# Fitting a small helical binder to CTC_01059

The starting design is a 75-residue minibinder that lays its first and third helices against a largely helical surface, with a little help from the second. Its target is the Clostridium UPF0342 protein CTC_01059.

Target sequence: MNLYDKAHELARVLKDCPEVVELRNTSVKMKENEDNLKMLKDFRQLQYEAYYEQLNNEKISEETETKLNKLGSIIAMNKTVSNYLEAESRFAVIWEDLIKILNEAVDVDLSFESKK

Starting design: DPSFGFNMSTYVAEFAEEMDPEDAAEGEFLAEILKRAYRRYDETPPDDPDYEEAREELKDALEAFLDFMRRVSSQ

Predicted starting complex, target first:
């Protein structure tokens, strides 16, 4: 049995699945307006800042939380950006599940050096 | 959150037109480090002796990626 035949079968299933179709459609719409792309960029930065603060301080700072709430309210009223984020979230579940399946099967530790 | 892992994989692609090739290559490298650290942290239970190391690696990788994001977005 050819490994690449199975990979192409998986790719064929993914190509037409509703989550990929929706992600493809919403991403095309996102690219039509640079203001929407800037809004997405700002949201990504705040998400990562919030996650860092949670890891580092076990809580999100009031400043970051306020910025997230304000931008989140604006995004909720912007169908193009909110539709993309929703589609991305749905597909991300599938993608991370697939990566976990592959990682569990390969099960190789390639971290040859640890500094801590 | 599965969205976070996926977002790390796509950020550079989403905004590549705003980056020169050297910045895009740096972003991809940092995102790969962040993604591996996130996966290690997610798979390390809190009672594992390696938990604090995994957590610190994720914090360091995330800080580096945030610094990159701030630098390229100020251009």
């Amino acid at each position: 049995m050819n490994l690449y035949d199975k990979a192409h079968e998986l790719a064929r299933v993914l190509k037409d699945c509703p989550e990929v179709v929706e992600l493809r459609n919403t991403s095309v719409k996102m690219k039509e307006n640079e203001d929407n792309l800037k809004m997405l960029k700002d949201f990504r930065q705040l998400q990562y800042e919030a996650y860092y603060e949670q890891l580092n301080n076990e809580k999100i700072s009031e400043e970051t939380e306020t910025k997230l709430n304000k931008l989140g309210s604006i995004i909720a009223m912007n169908k193009t950006v909110s539709n993309y984020l929703e589609a991305e979230s749905r597909f991300a579940v599938i993608w991370e599940d697939l990566i976990k399946i592959l990682n569990e099967a390969v099960d190789v530790d390639l971290s040859f050096e640890s500094k801590k | 959150d599965p969205s976070f892992g996926f977002n790390m994989s796509t950020y550079v692609a989403e905004f590549a037109e705003e980056m020169d090739p050297e910045d895009a290559a740096e972003g991809e490298f940092l995102a790969e480090i962040l993604k591996r650290a996130y996966r290690r942290y997610d798979e390390t239970p809190p009672d594992d002796p390696d938990y604090e190391e995994a957590r610190e690696e994720l914090k360091d990788a995330l800080e580096a990626f945030l610094d990159f994001m701030r630098r390229v977005s100020s251009q």

On helix 1, binder F6 nestles against target F91, A92 and W95, while binder E14 and E18 pair with target R44 and K41. Helix 3 runs along the target's Y48, Y51 and Y52.

All structures and outcomes here come from a predictive model, with nothing measured. Each variant is made from the template, the best design so far, and its substitutions are kept only if it improves on it.

## The rim and the aromatic patches

What happens with R39L and D42K, where binder R39 forms a salt bridge with target E96 and binder D42 grazes target K100? Predicted binding is about the same. Neither new residue holds a steady contact, which suggests the bridge is dispensable.

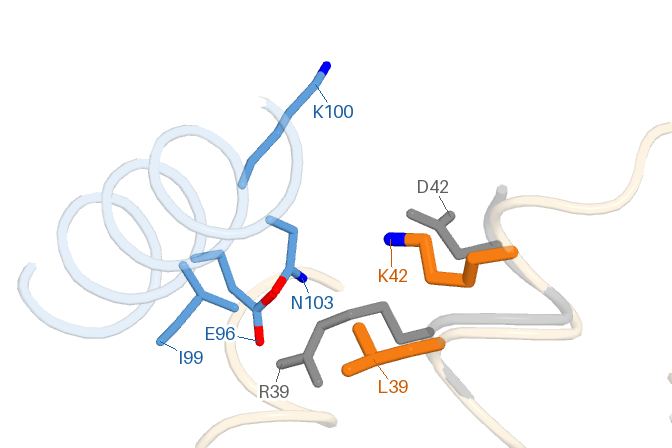
R39L and D42K near target E96 and K100, with old side chains gray, new ones orange and target residues blue. Only one of the repeated predictions is pictured each time, with dashes for its possible hydrogen bonds; the text goes by what most predictions agree on, which may be fewer bonds.

Binder F6 rests on target E88, F91, A92 and W95, and binder L66 on target Y48, E49 and Y52, so what do F6M and L66Y do? They are predicted to weaken binding greatly. Methionine keeps most of its patch, but tyrosine retains only target E49, whose salt bridge to binder R70 disappears. A poor fit at position 66 is plausible, though either substitution could contribute.

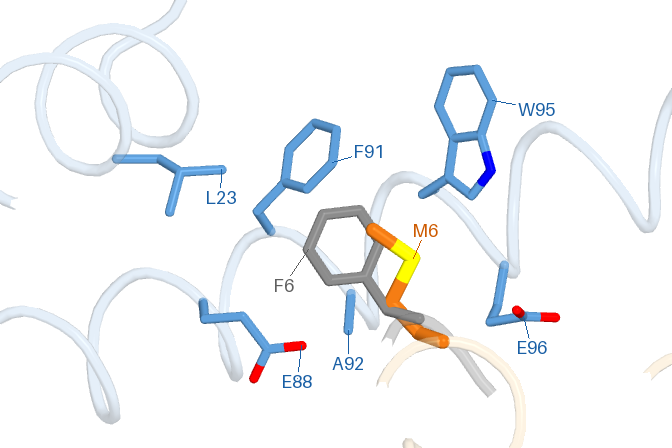
F6M beside target F91, A92 and W95.

How about P2L and L62F, where the proline touches target V93 and the leucine meets target Y48, Y51 and Y52? This variant is predicted to bind worse. Position 2 leaves V93. The phenylalanine reaches the same tyrosines, but binder Y38 and L58 lose target Y51, perhaps crowded out by the larger ring.

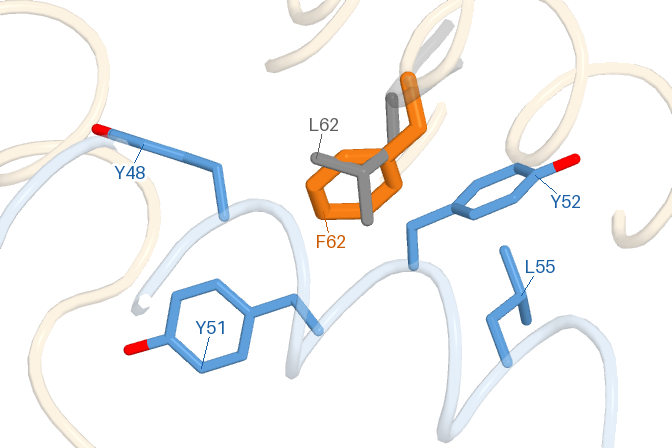
L62F among target Y48, Y51, Y52 and L55.

Binder N7 hydrogen-bonds to target R44 and Y48, and binder F15 covers target L37, L40 and K41. What follows from N7Q and F15L? The model sees little difference in binding. Glutamine lies against target R44 and E88, while leucine keeps only K41, so the ring's wider reach seems optional.

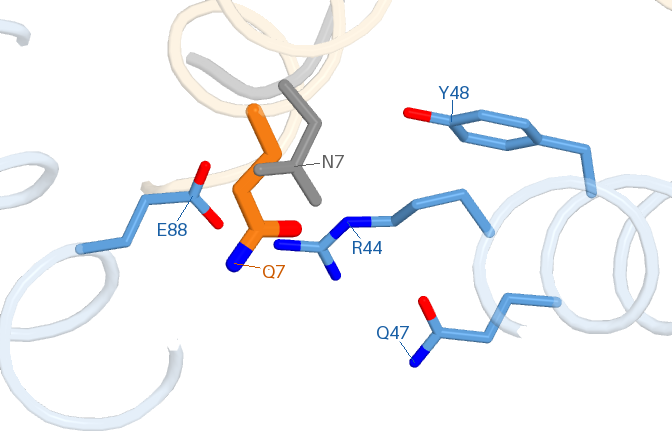
N7Q near target R44, Y48 and E88.

What of Y38P and E53N, replacing a tyrosine that leans on target Y51 and a glutamate with no steady partner? The pair is predicted to weaken binding. Proline only brushes Y51, and asparagine finds no lasting contact. Since proline lacks a backbone NH, it may also disturb helix 2.

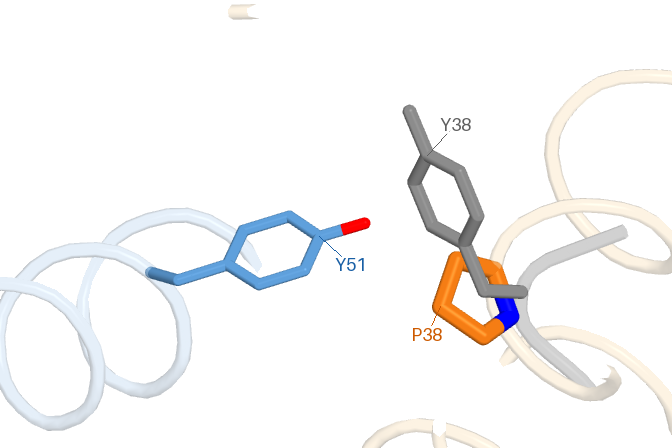
Y38P beside target Y51.

Binder G5 scarcely reaches target E96, and binder E63 lies on target Y52. How do G5L and E63K fare? They are predicted to strengthen binding, and the variant becomes the template. Leucine now rests against E96, and lysine stays on Y52. Replacing glycine may steady helix 1, and lysine may suit a face bearing target E49, but the effects cannot be separated.

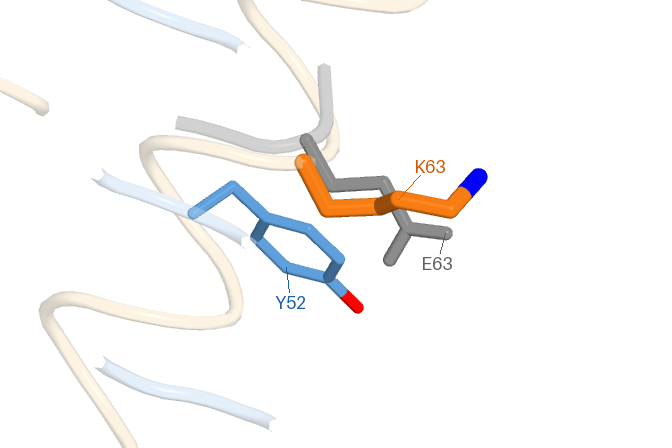
E63K against target Y52.

## Around target Y48 and W95

What comes of F4L and M69I, where the phenylalanine touches target Y48 and Y51 and the methionine spans target R44, Q45 and Y48? Predicted binding holds level. Leucine keeps both tyrosines and isoleucine keeps Q45 and Y48, so other hydrophobic shapes appear acceptable here.

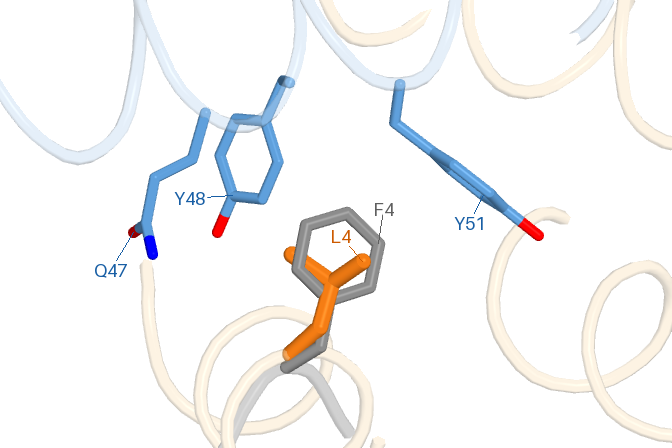
F4L near target Q47, Y48 and Y51.

Binder D42 now has no steady partner, while binder L66 still meets target Y48, E49 and Y52. What do D42P and L66R bring? The variant is less likely to bind, by the model. Arginine gains a salt bridge to E49 but loses Y48. That may be a poor trade, although the proline, which makes no steady contact, could also strain helix 2.

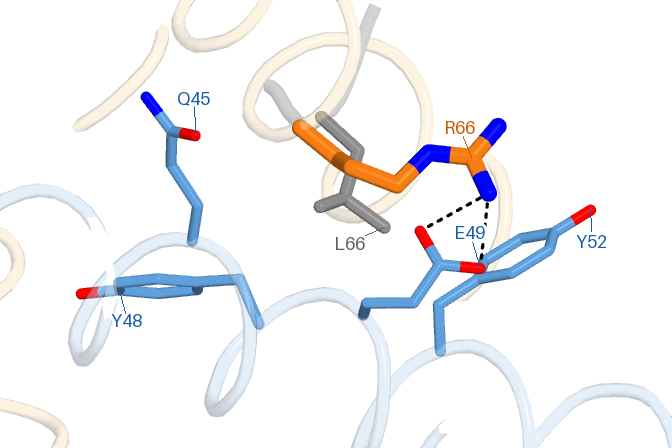
L66R among target Y48, E49 and Y52.

Binder F6 occupies the patch around target W95, and binder E14 bonds to target R44 and Y84 while sitting near the like-charged E88. Do F6V and E14Y matter? Together they leave predicted binding much as it was. Valine retains target F91, A92 and W95. Tyrosine hydrogen-bonds to target S27 and touches K31, L40 and Y84, possibly making up for the lost salt bridge.

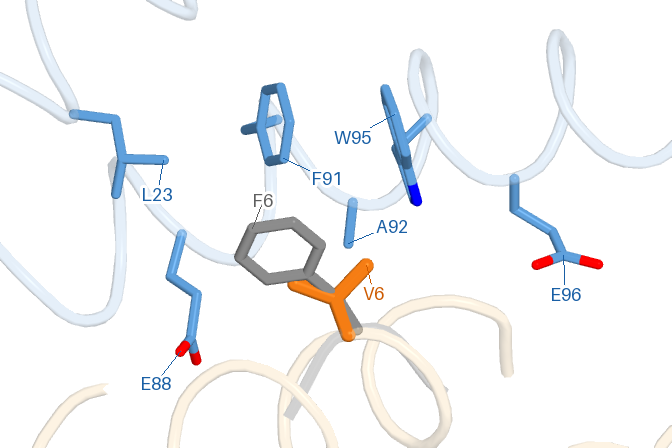
F6V beside target F91, A92 and W95.

And S3A with F4M, where the serine hydrogen-bonds to target S89 and the phenylalanine rests on target Y48 and Y51? The variant is predicted to bind about equally well. Alanine gives up the hydrogen bond, apparently at little cost, and methionine keeps both tyrosines.

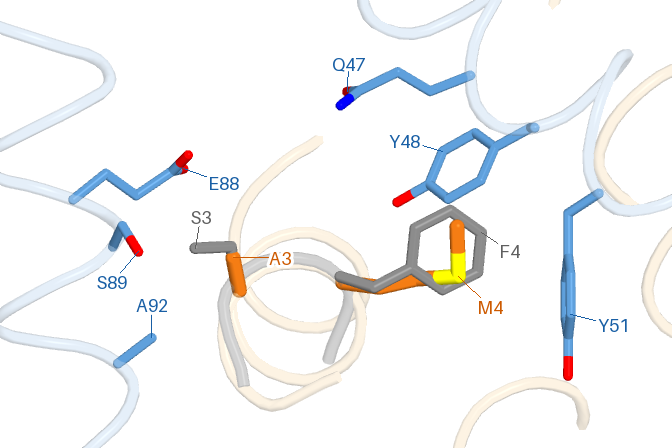
F4M and S3A near target Y48, Y51 and S89.

Binder E53 just brushes target K115, and binder L66 sits among target Y48, E49 and Y52. What is the effect of E53H and L66F? Predicted binding falls sharply. Histidine has no steady contact, phenylalanine touches only target E49, and binder R70 loses its salt bridge. The echo of L66Y suggests that an aromatic ring fits this site badly.

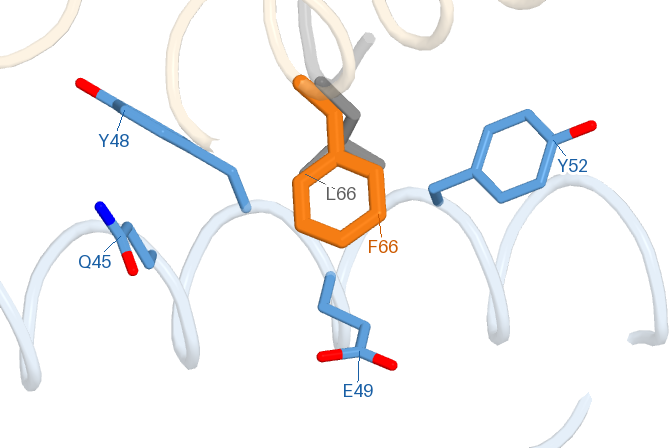
L66F among target Y48, E49 and Y52.

## Near target K115 and R44

What about R40E and E53D, when the arginine has no lasting contact and the glutamate skims target K115? There is no real change in predicted binding. Binder D53 has no steady partner, while binder E40 forms a salt bridge with K115. That lysine lies in the target's terminal loop, where an exposed charge pair is probably worth little.

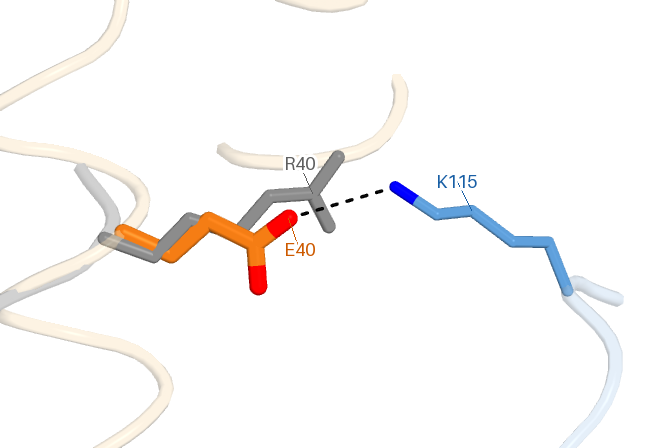
R40E beside target K115.

In this template, binder P2 touches target A92, V93 and E96, and binder N7 rests on target R44. Where do P2I and N7E lead? They are predicted to weaken binding. Isoleucine keeps only E96. Glutamate forms a salt bridge with R44 but sits near target E88, so repulsion may offset the gain.

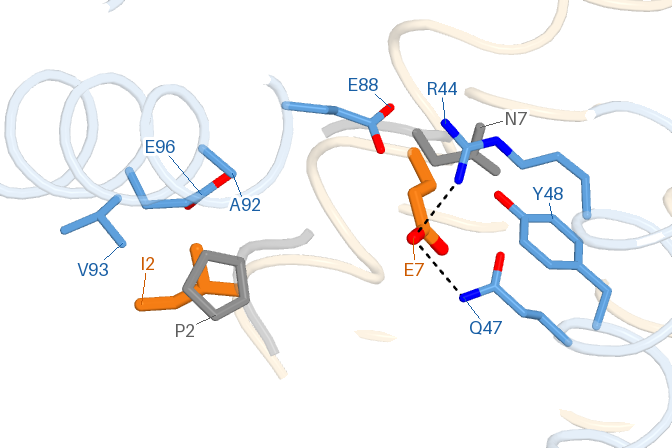
N7E and P2I near target R44, E88, V93 and E96.

How do L5F and N7H compare with the leucine on target E96 and the asparagine on target R44? The model expects weaker binding. Both contacts survive and histidine adds target Y48, but binder S3 loses its hydrogen bond to target S89. Since that loss was tolerated with S3A, the contacts offer no clear explanation.

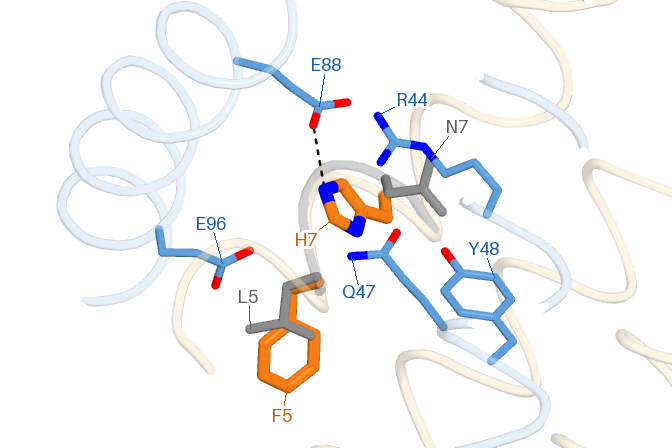
N7H and L5F near target R44, Y48 and E96.

What happens with N7S and M69I, where the asparagine touches target R44 and the methionine touches target R44, Q45 and Y48? This variant is predicted to bind better and becomes the template. Serine keeps R44 and hydrogen-bonds to Y48 through both side chain and backbone, while isoleucine holds Q45 and Y48. M69I made little difference alongside F4L, so the small hydroxyl side chain is the likelier cause, though it is never tested alone.

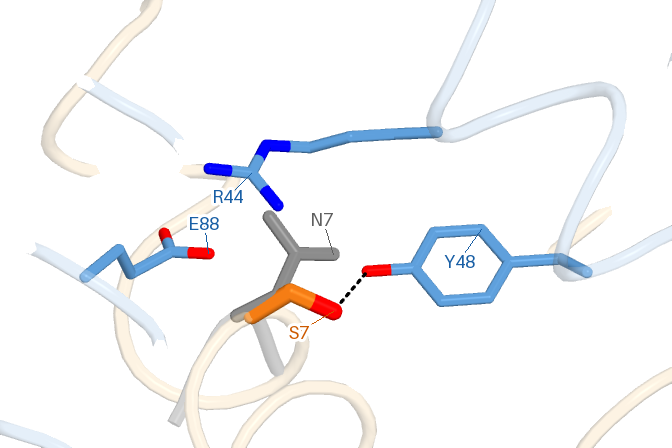
N7S among target R44, Y48 and E88.

## From target K41 to the tyrosines

Binder F15 now lies on target L40 and K41, and binder Y38 on target Y51. What do F15S and Y38F do? Predicted binding hardly moves. Serine hydrogen-bonds to K41, perhaps compensating for lost packing. Phenylalanine stays on Y51, suggesting that position 38 can do without its hydroxyl.

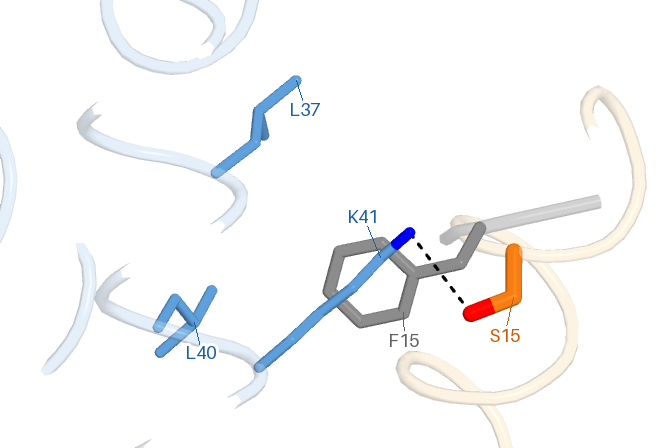
F15S near target L37, L40 and K41.

What of F4L and L62A, with binder F4 on target Q47, Y48 and Y51, and binder L62 on target Y48, Y51 and Y52? The pair is predicted to strengthen binding, and both enter the template. Binder L4 keeps Y48 and Y51, alanine keeps only Y51, and the backbones of binder L4 and M8 gain hydrogen bonds to target Y48. Less bulk may let helix 1 settle better, which fits the setback with L62F. F4L brought no gain in its earlier pairing, pointing to L62A or the combination.

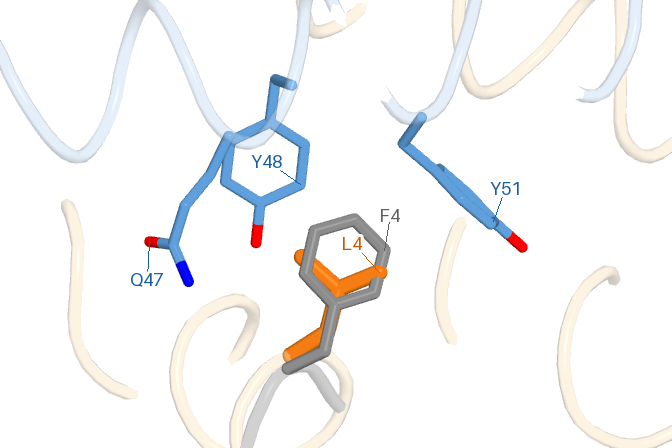
F4L against target Q47, Y48 and Y51.

Binder S9 has no steady contact, and binder L66 still spans target Y48, E49 and Y52. How do S9M and L66I turn out? The variant is much less likely to bind, by the model. Methionine reaches target W95, but isoleucine loses Y52 and binder L4 loses its backbone bond to target Y48. Either substitution might shift how the helices sit.

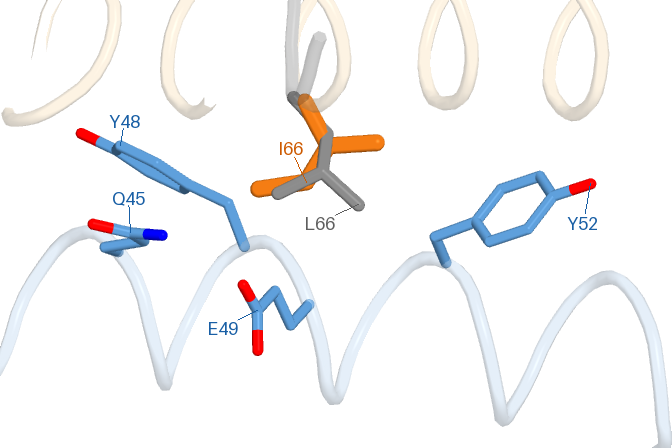
L66I among target Y48, E49 and Y52.

What if L66I, at that same site, comes with S73N, whose serine only grazes target K41 and Q45? It is predicted to bind worse, though less severely. Asparagine touches K41 and hydrogen-bonds to Q45, while isoleucine again misses target Y52. The repeat suggests that branching next to the backbone cannot reproduce leucine's fit.

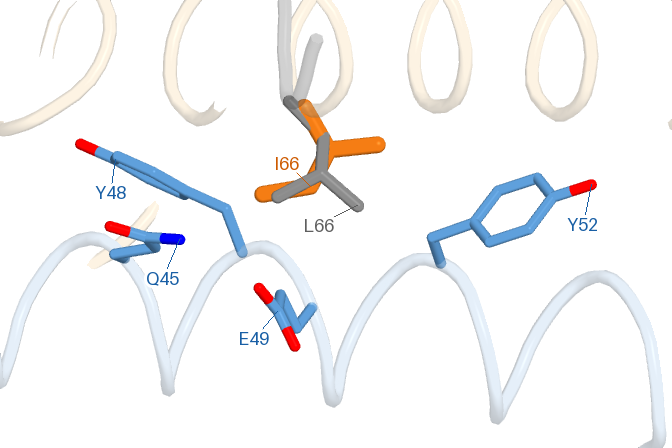
L66I near target Q45, Y48, E49 and Y52.

## The whole interface

The best design carries F4L, G5L, N7S, L62A, E63K and M69I. It is predicted to bind far better than the starting design, and the model is confident in its interface.

Final design: DPSLLFSMSTYVAEFAEEMDPEDAAEGEFLAEILKRAYRRYDETPPDDPDYEEAREELKDAAKAFLDFIRRVSSQ

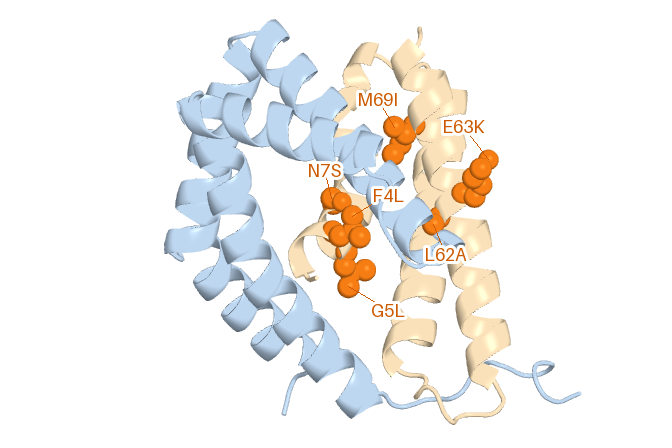
The final complex, with the target pale blue, the binder pale orange and side chains that differ from the start as orange spheres.

The predictions favor a binder that fits around target Y48, Y51 and Y52 with modestly sized side chains. Leucine at binder position 66 is the clearest preference: every replacement loses Y48, Y52 or both, and each is predicted to bind worse, though always alongside a second substitution. Nearby, the favored arrangement has leucine at 4, alanine at 62, a hydrophobic residue at 69, and serine at 7 to hydrogen-bond with target Y48. Leucine at 5 and lysine at 63 are favored as a pair, and a hydrophobic residue at 6 covers the patch around target W95.

Binder positions 14 and 15 appear tolerant, and adding or removing salt bridges at the rim changes little. The predictions argue against aromatic, charged or beta-branched residues at 66 and, more tentatively, against a ring at 62, glutamate or histidine at 7, replacing the proline at 2, and putting proline into helix 2.